Substitutions in a minibinder against a rhodanese domain

An exposed phenylalanine on a helix sat at the centre of the binding site on the target, a rhodanese domain-containing protein from Verrucomicrobiae. All structures and binding effects described here were computed, and none was tested at the bench.

Target sequence: MLPDPSHTFELDVAQCQDLLKSENPPLLIDCRELNEYTHCRIDGATLVPLSNFMGPAETEFSSGDVPAIIYCHHGVRSLNAIFYLREQGFTHTYSMAGGIDQWSLLIDPEVARY

Starting binder, 90 residues: NKKEKKRIFQKVLEYLIELYYLSKEGAPKKEFDKAVNELLEYMKKNFSKDVMEKYKLEKIAEKIKEESKNIPKVGKLLLKILAIARKALQ

The two are predicted to dock like this:
Amino acid sequence: MLPDPSHTFELDVAQCQDLLKSENPPLLIDCRELNEYTHCRIDGATLVPLSNFMGPAETEFSSGDVPAIIYCHHGVRSLNAIFYLREQGFTHTYSMAGGIDQWSLLIDPEVARY
Amino acid sequence: NKKEKKRIFQKVLEYLIELYYLSKEGAPKKEFDKAVNELLEYMKKNFSKDVMEKYKLEKIAEKIKEESKNIPKVGKLLLKILAIARKALQ
Repeated sequence: MLPDPSHTFELDVAQCQDLLKSENPPLLIDCRELNEYTHCRIDGATLVPLSNFMGPAETEFSSGDVPAIIYCHHGVRSLNAIFYLREQGFTHTYSMAGGIDQWSLLIDPEVARY
Repeated sequence: NKKEKKRIFQKVLEYLIELYYLSKEGAPKKEFDKAVNELLEYMKKNFSKDVMEKYKLEKIAEKIKEESKNIPKVGKLLLKILAIARKALQ
């Protein structure tokens, strides 16, 4: 179950895993750069780099109020993305705390760390 | 110019992210208030007096200091500043 967005900008990796396994999973967005994505990634993620974020991100959300998890390497860039998205009215958007680094450590060790 | 406005917007966002982390991690009030004052001084330097008064940015900064331990309220106030920065720079 998605937490109330007015109470948090972030989800921990265990929460993200549960949501991504659900029958109606949130959209998963990787806001790193292409070279990072090519090296490793979470399966099912759509790459939308923070460096060119707002136009492409609006395309991902154009079909309604779809919940989304955004991640980067350690969670800092994705928190930037959440501030942009929430300011634009995309309220059910959450940053993965600790990013793909914590995902690799705690959820899926086959995802490479760097 | 547009490059300068983008730089100012990005710097404001950096301050807001810092404040969010300080609130979330329970930083001592003196440290939190210092970070709020740094953001406020940056805004005073880069926004006109009219903008500062019209959007009551000093009052919002004081409210953030008051709510330092209330992460959801801090988050809402930080987003309010970001919306104001976007309007003031465009």

Binder helices 1 and 5 surrounded that phenylalanine, target F83, with L13, I17, L78, L79 and L82. To one side, binder Y20 and K24 reached the target loop carrying F9 and E10; to the other, binder R86 paired with target E87. Each mutant was made from the working design, the best so far, and compared with it.

1. With Y21E+L79V, the modelled interface deteriorated. Binder Y21 had rested against target L79, which the glutamate only grazed. Valine kept binder L79's contacts with target F9, F83 and R86 and added E87, but binder Y20 lost its hydrogen bond to target E10, and binder L13 left target Y84. Either smaller side chain may have loosened the fit.

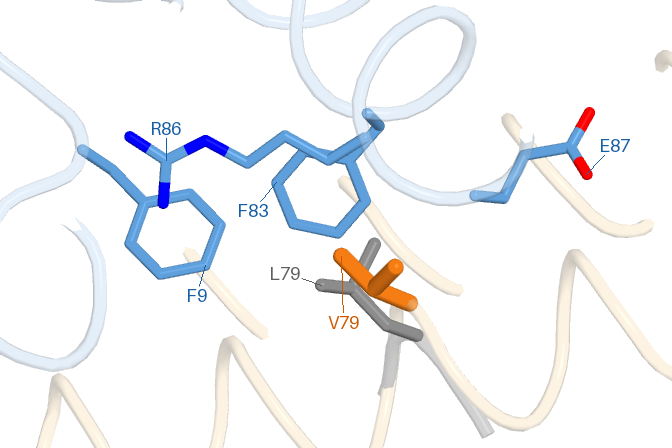
Binder L79V beside target F9, F83, R86 and E87, with the old side chain gray, the new one orange and target residues blue. These views use one predicted model apiece and draw its polar contacts as dashes; the discussion ignores those that don't recur across predictions.

2. L16Y+P72L underperformed badly in silico. Binder L16 had brushed target F83 and binder P72 had lain against target H7, but the mutant could not be placed reliably. Crowding by the tyrosine or loss of proline's backbone restraint could have been responsible.

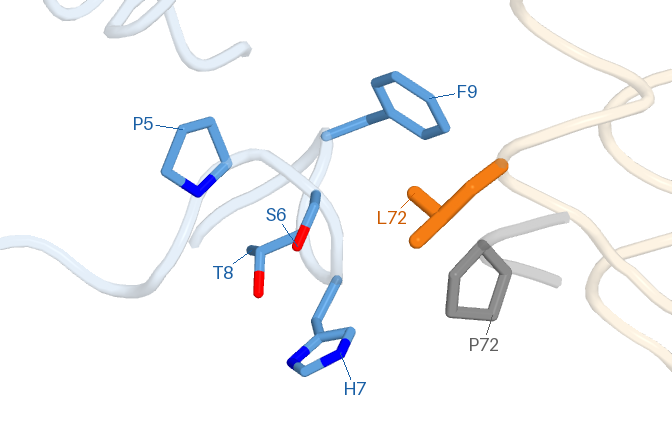
Binder P72L beside the target stretch from P5 to F9.

3. The predicted effect of L13H+L82M was negative. Histidine retained the leucine's contacts with target F83 and Y84 and hydrogen bonded to the backbone of target N80, while methionine added target Y84 to F83 and E87. The contacts alone did not explain the decline, though partly burying a polar imidazole may have cost more than the new bond returned.

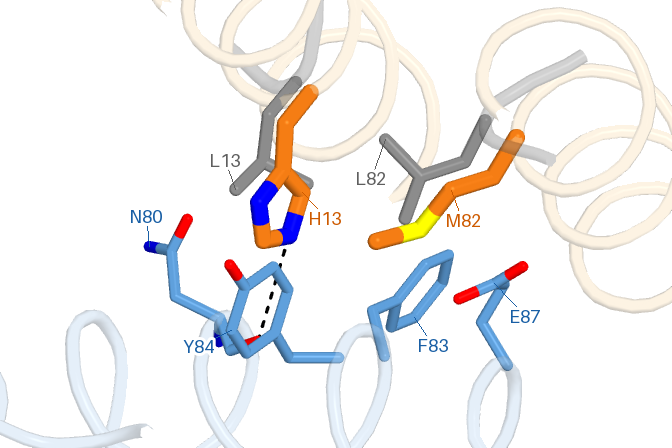
Binder L13H+L82M with target N80, F83, Y84 and E87.

4. For Y21W+L79R, predicted affinity fell steeply, and no dependable binding mode emerged. Binder L79 had nestled among target F9, F83 and R86, so arginine probably brought charge into a greasy patch beside another positive residue. The larger ring at binder position 21, previously against target L79, may also have interfered.

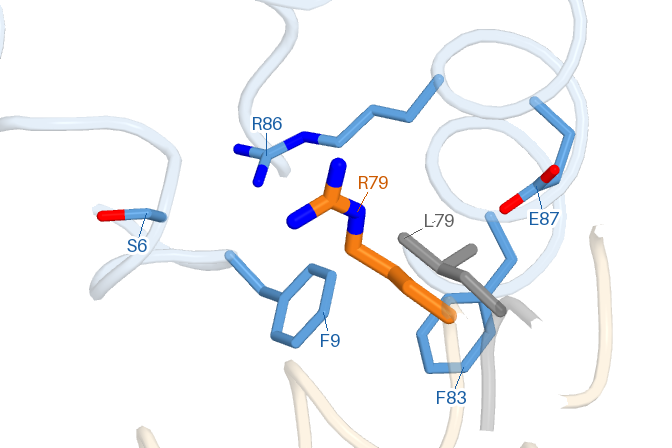
Binder L79R with target S6, F9, F83, R86 and E87.

5. L13G+L16Y was expected to hurt severely, leaving the binder's placement uncertain. Glycine removed the side chain that had covered target F83 and Y84, and it generally destabilizes helices. However, binder L16Y, near target F83, had also appeared in mutant 2, so glycine could not take all the blame.

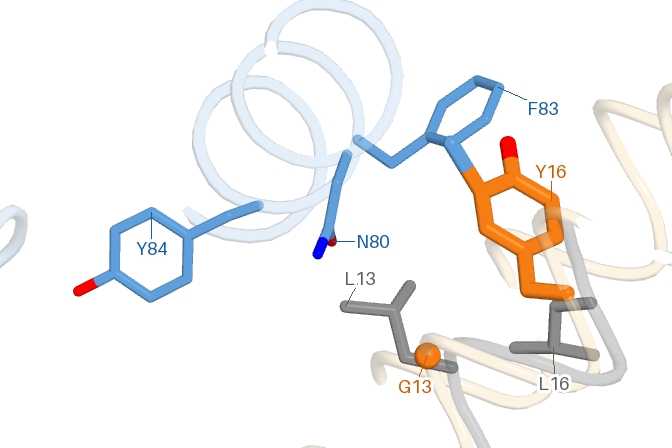
Binder L13G+L16Y with target N80, F83 and Y84.

6. K30E left predicted affinity essentially unchanged and was not kept. Neither lysine nor glutamate at this position on binder helix 2 made lasting contact with the target, which presumably made the charge reversal harmless.

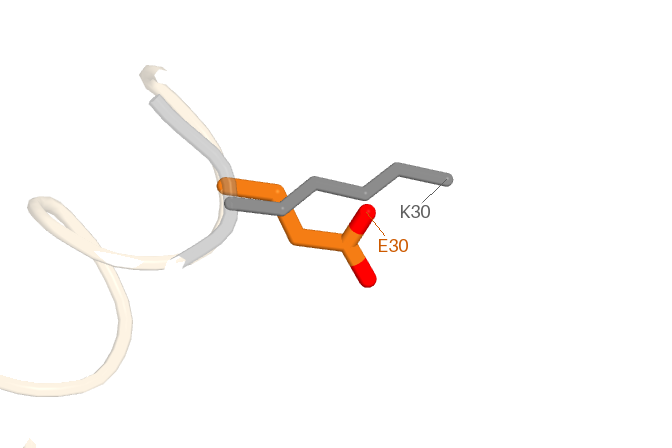
Binder K30E, with no target residue near enough to draw.

7. With I17L+R86D, the modelled interface deteriorated sharply and lost any well-defined arrangement. Binder I17 had fitted against target L79, N80 and F83, and binder R86 had formed a salt bridge with target E87. Aspartate likely turned that attraction into repulsion, although leucine's different branching could also have spoiled the packing.

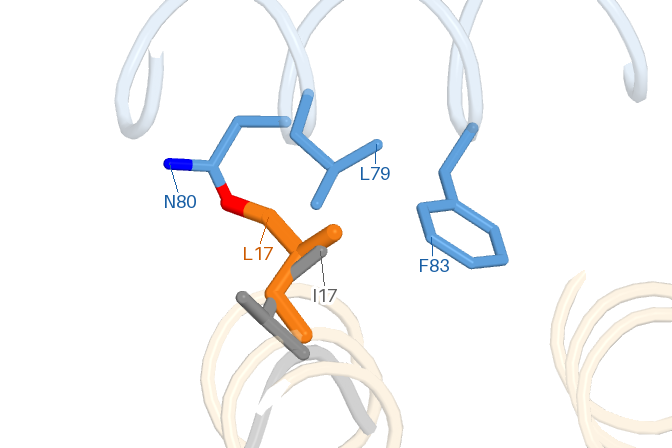
Binder I17L with target L79, N80 and F83.

8. L13V underperformed in silico. Leucine had reached target F83 and Y84, whereas valine merely skimmed target N80. New packing of binder L16 on target F83 and binder Y20 on target E10 did not compensate. This single substitution suggested that the position needed reach as well as hydrophobicity.

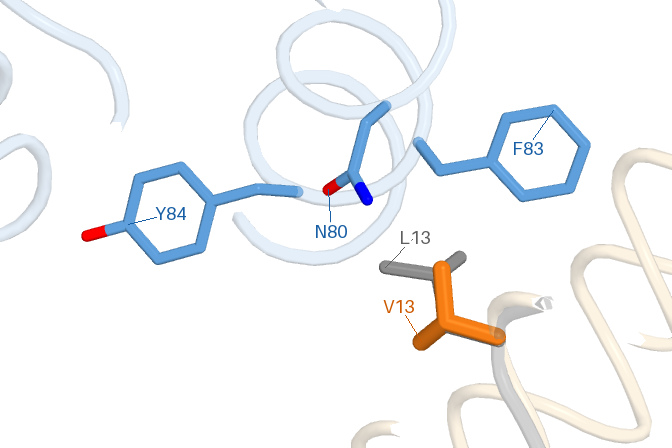
Binder L13V with target N80, F83 and Y84.

9. Y20K had a strongly negative predicted effect. The tyrosine had lain across target F9 and L79 while hydrogen bonding to target E10; with lysine, no trustworthy complex was obtained. Lysine could in principle pair with the glutamate, but apparently could not replace the ring's broad packing surface.

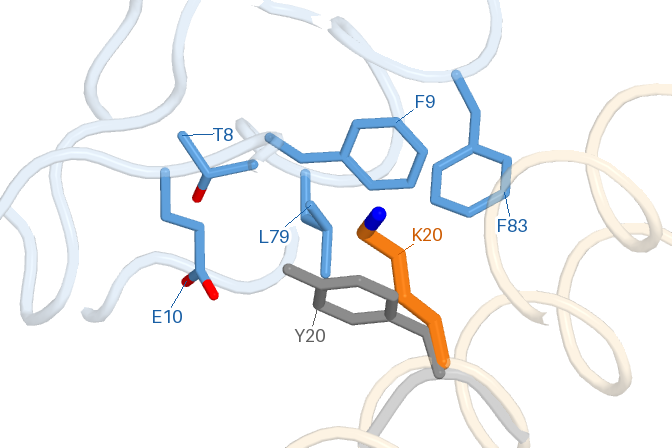
Binder Y20K, laid onto the earlier design's pose, with target T8, F9, E10, L79 and F83.

10. Predicted affinity fell heavily with L78Q+L82A, and the docking became unreliable. Both binder leucines had touched target F83, with binder L82 also meeting target E87. Making one polar and trimming the other probably stripped much of the hydrophobic cover from the phenylalanine.

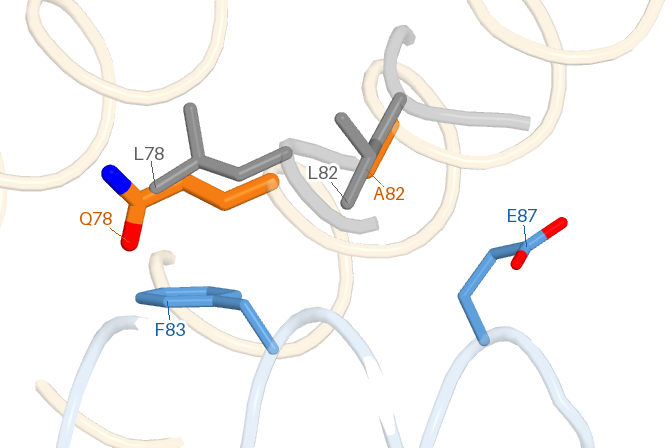
Binder L78Q+L82A with target F83 and E87.

11. L82K alone was expected to hurt greatly. Leucine had spanned target F83 and E87, and the lysine mutant found no convincing orientation. Even with an acidic neighbour available, this position seemed to require nonpolar packing against the ring.

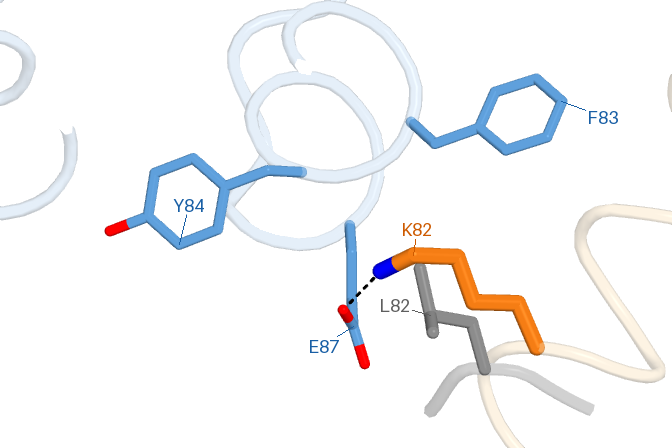
Binder L82K with target F83, Y84 and E87.

12. L13E+I81L underperformed by a wide margin in silico, giving no credible bound model. Binder I81 had made no persistent target contact, whereas binder L13 had sat against target F83 and Y84. A carboxylate beside those rings was the likelier cause, consistent with the earlier losses whenever that leucine was replaced.

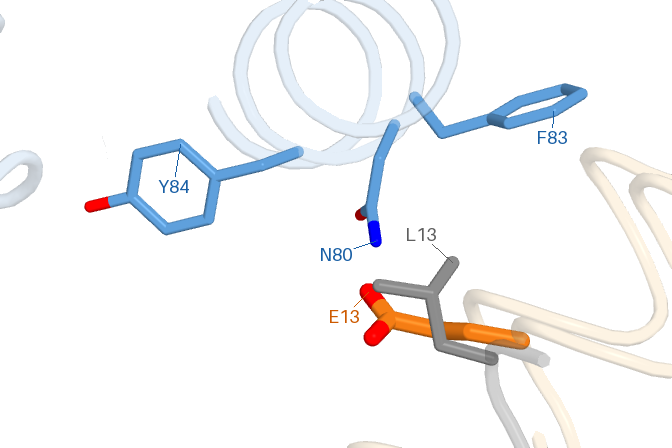
Binder L13E with target N80, F83 and Y84.

13. The predicted effect of L78W+A83Y was severely negative, and the mutant's contacts could not be assigned. Binder L78 had leaned on target F83, while binder A83 had only just reached target E87. Two large aromatics on this face of helix 5 may have held it away from the target.

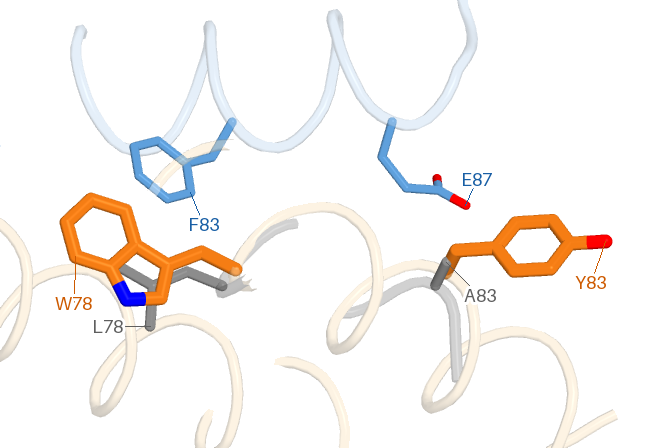
Binder L78W+A83Y with target F83 and E87.

14. With E14D+Y15F, the modelled interface improved, and this mutant became the working design. Neither original residue had engaged the target steadily. Afterwards binder D14 lightly touched target N80, binder F15 remained uninvolved, and binder L13 lost its packing on target Y84. These contacts did not account for the gain, and neither substitution could be credited alone.

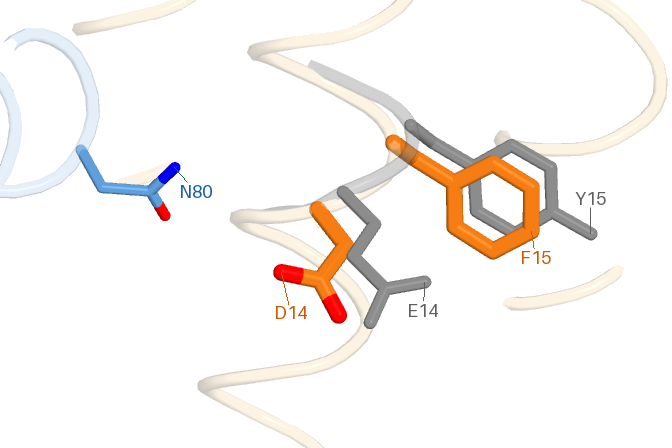
Binder E14D+Y15F with target N80.

15. Predicted affinity rose substantially with S23Q, which joined the working design. Neither serine nor glutamine held a steady target contact. Elsewhere, binder Q10 gained a hydrogen bond to target Y84, binder L13 recovered its packing on that ring, and binder I71 met target H7. The benefit therefore appeared indirect, perhaps through a small adjustment in how the binder's helices sat together.

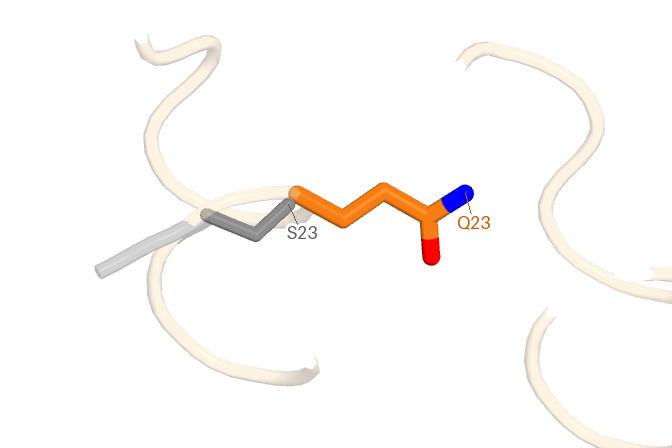
Binder S23Q, with no target residue near enough to draw.

16. F15Y+Y21V performed about the same in silico and was not carried forward. The restored tyrosine at binder position 15 stayed out of the interface. Valine gave up binder Y21's contact with target L79, while binder Y20 gained a hydrogen bond to the backbone of target F9. The ring at position 21 thus seemed dispensable in this setting.

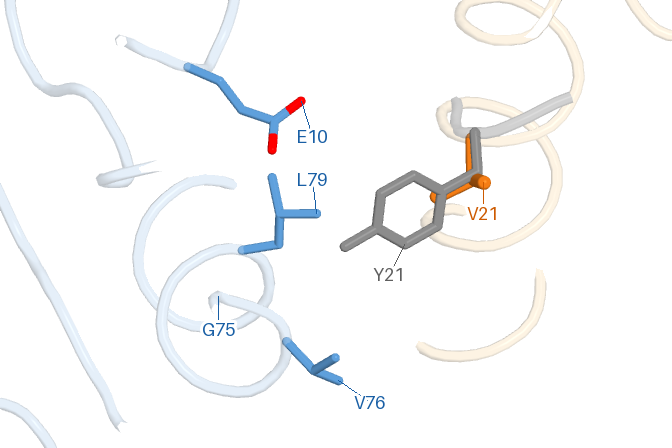
Binder Y21V with target E10, G75, V76 and L79.

17. With I71D+A83K, the modelled interface deteriorated greatly. Aspartate lost the isoleucine's contact with target H7, and lysine, like alanine before it, lay against target E87 without a salt bridge. Binder Y21 and L79 picked up target V76 and E87, respectively, but binder Q10 lost its hydrogen bond to target N80, binder Y20 its packing on target F83, and binder K24 its salt bridge to target E10. One or both helix 5 substitutions seemed to have unsettled helix 1 as well.

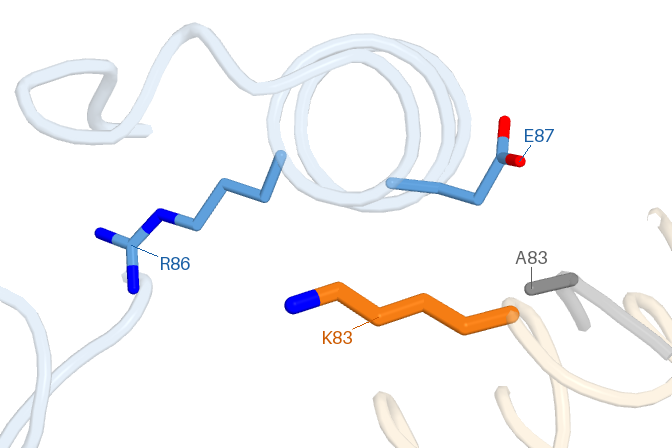
Binder A83K with target R86 and E87.

The best design overall was mutant 15, carrying E14D+Y15F+S23Q. It far outperformed the starting binder in silico, with a confidently modelled interface.

Final sequence: NKKEKKRIFQKVLDFLIELYYLQKEGAPKKEFDKAVNELLEYMKKNFSKDVMEKYKLEKIAEKIKEESKNIPKVGKLLLKILAIARKALQ

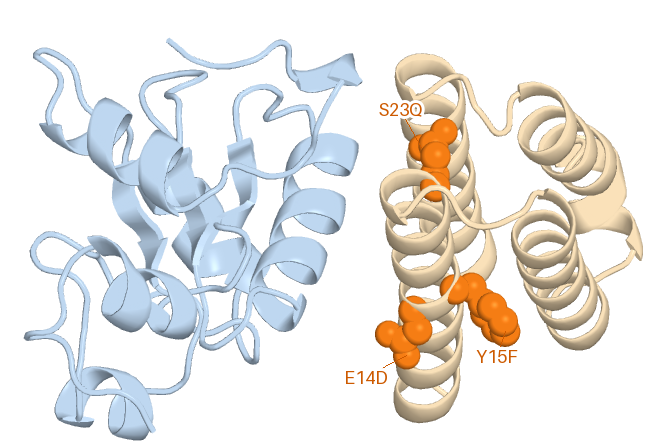
The final complex, with the target pale blue, the binder pale orange and side chains that differ from the start as orange spheres.

Against this target, the predictions favored an aliphatic collar around target F83, built from binder L13, L16, I17, L78, L79 and L82. Single substitutions supported leucine most directly at 13 and 82; evidence for the others came from pairs. They also favored binder Y20, which combined aromatic packing with a hydrogen bond to target E10. At the rim, the best model kept binder K24 and R86 opposite target E10 and E87, binder F9 and Q10 against target Y84, and binder I71 and P72 against target H7.

The predictions disfavored mutants that put charge, polarity, shorter side chains or bulky rings into the collar, even where a new salt bridge looked possible. The gains came from positions without steady target contacts, so the favored approach was to preserve the hydrophobic centre and its polar rim while varying the residues just outside them.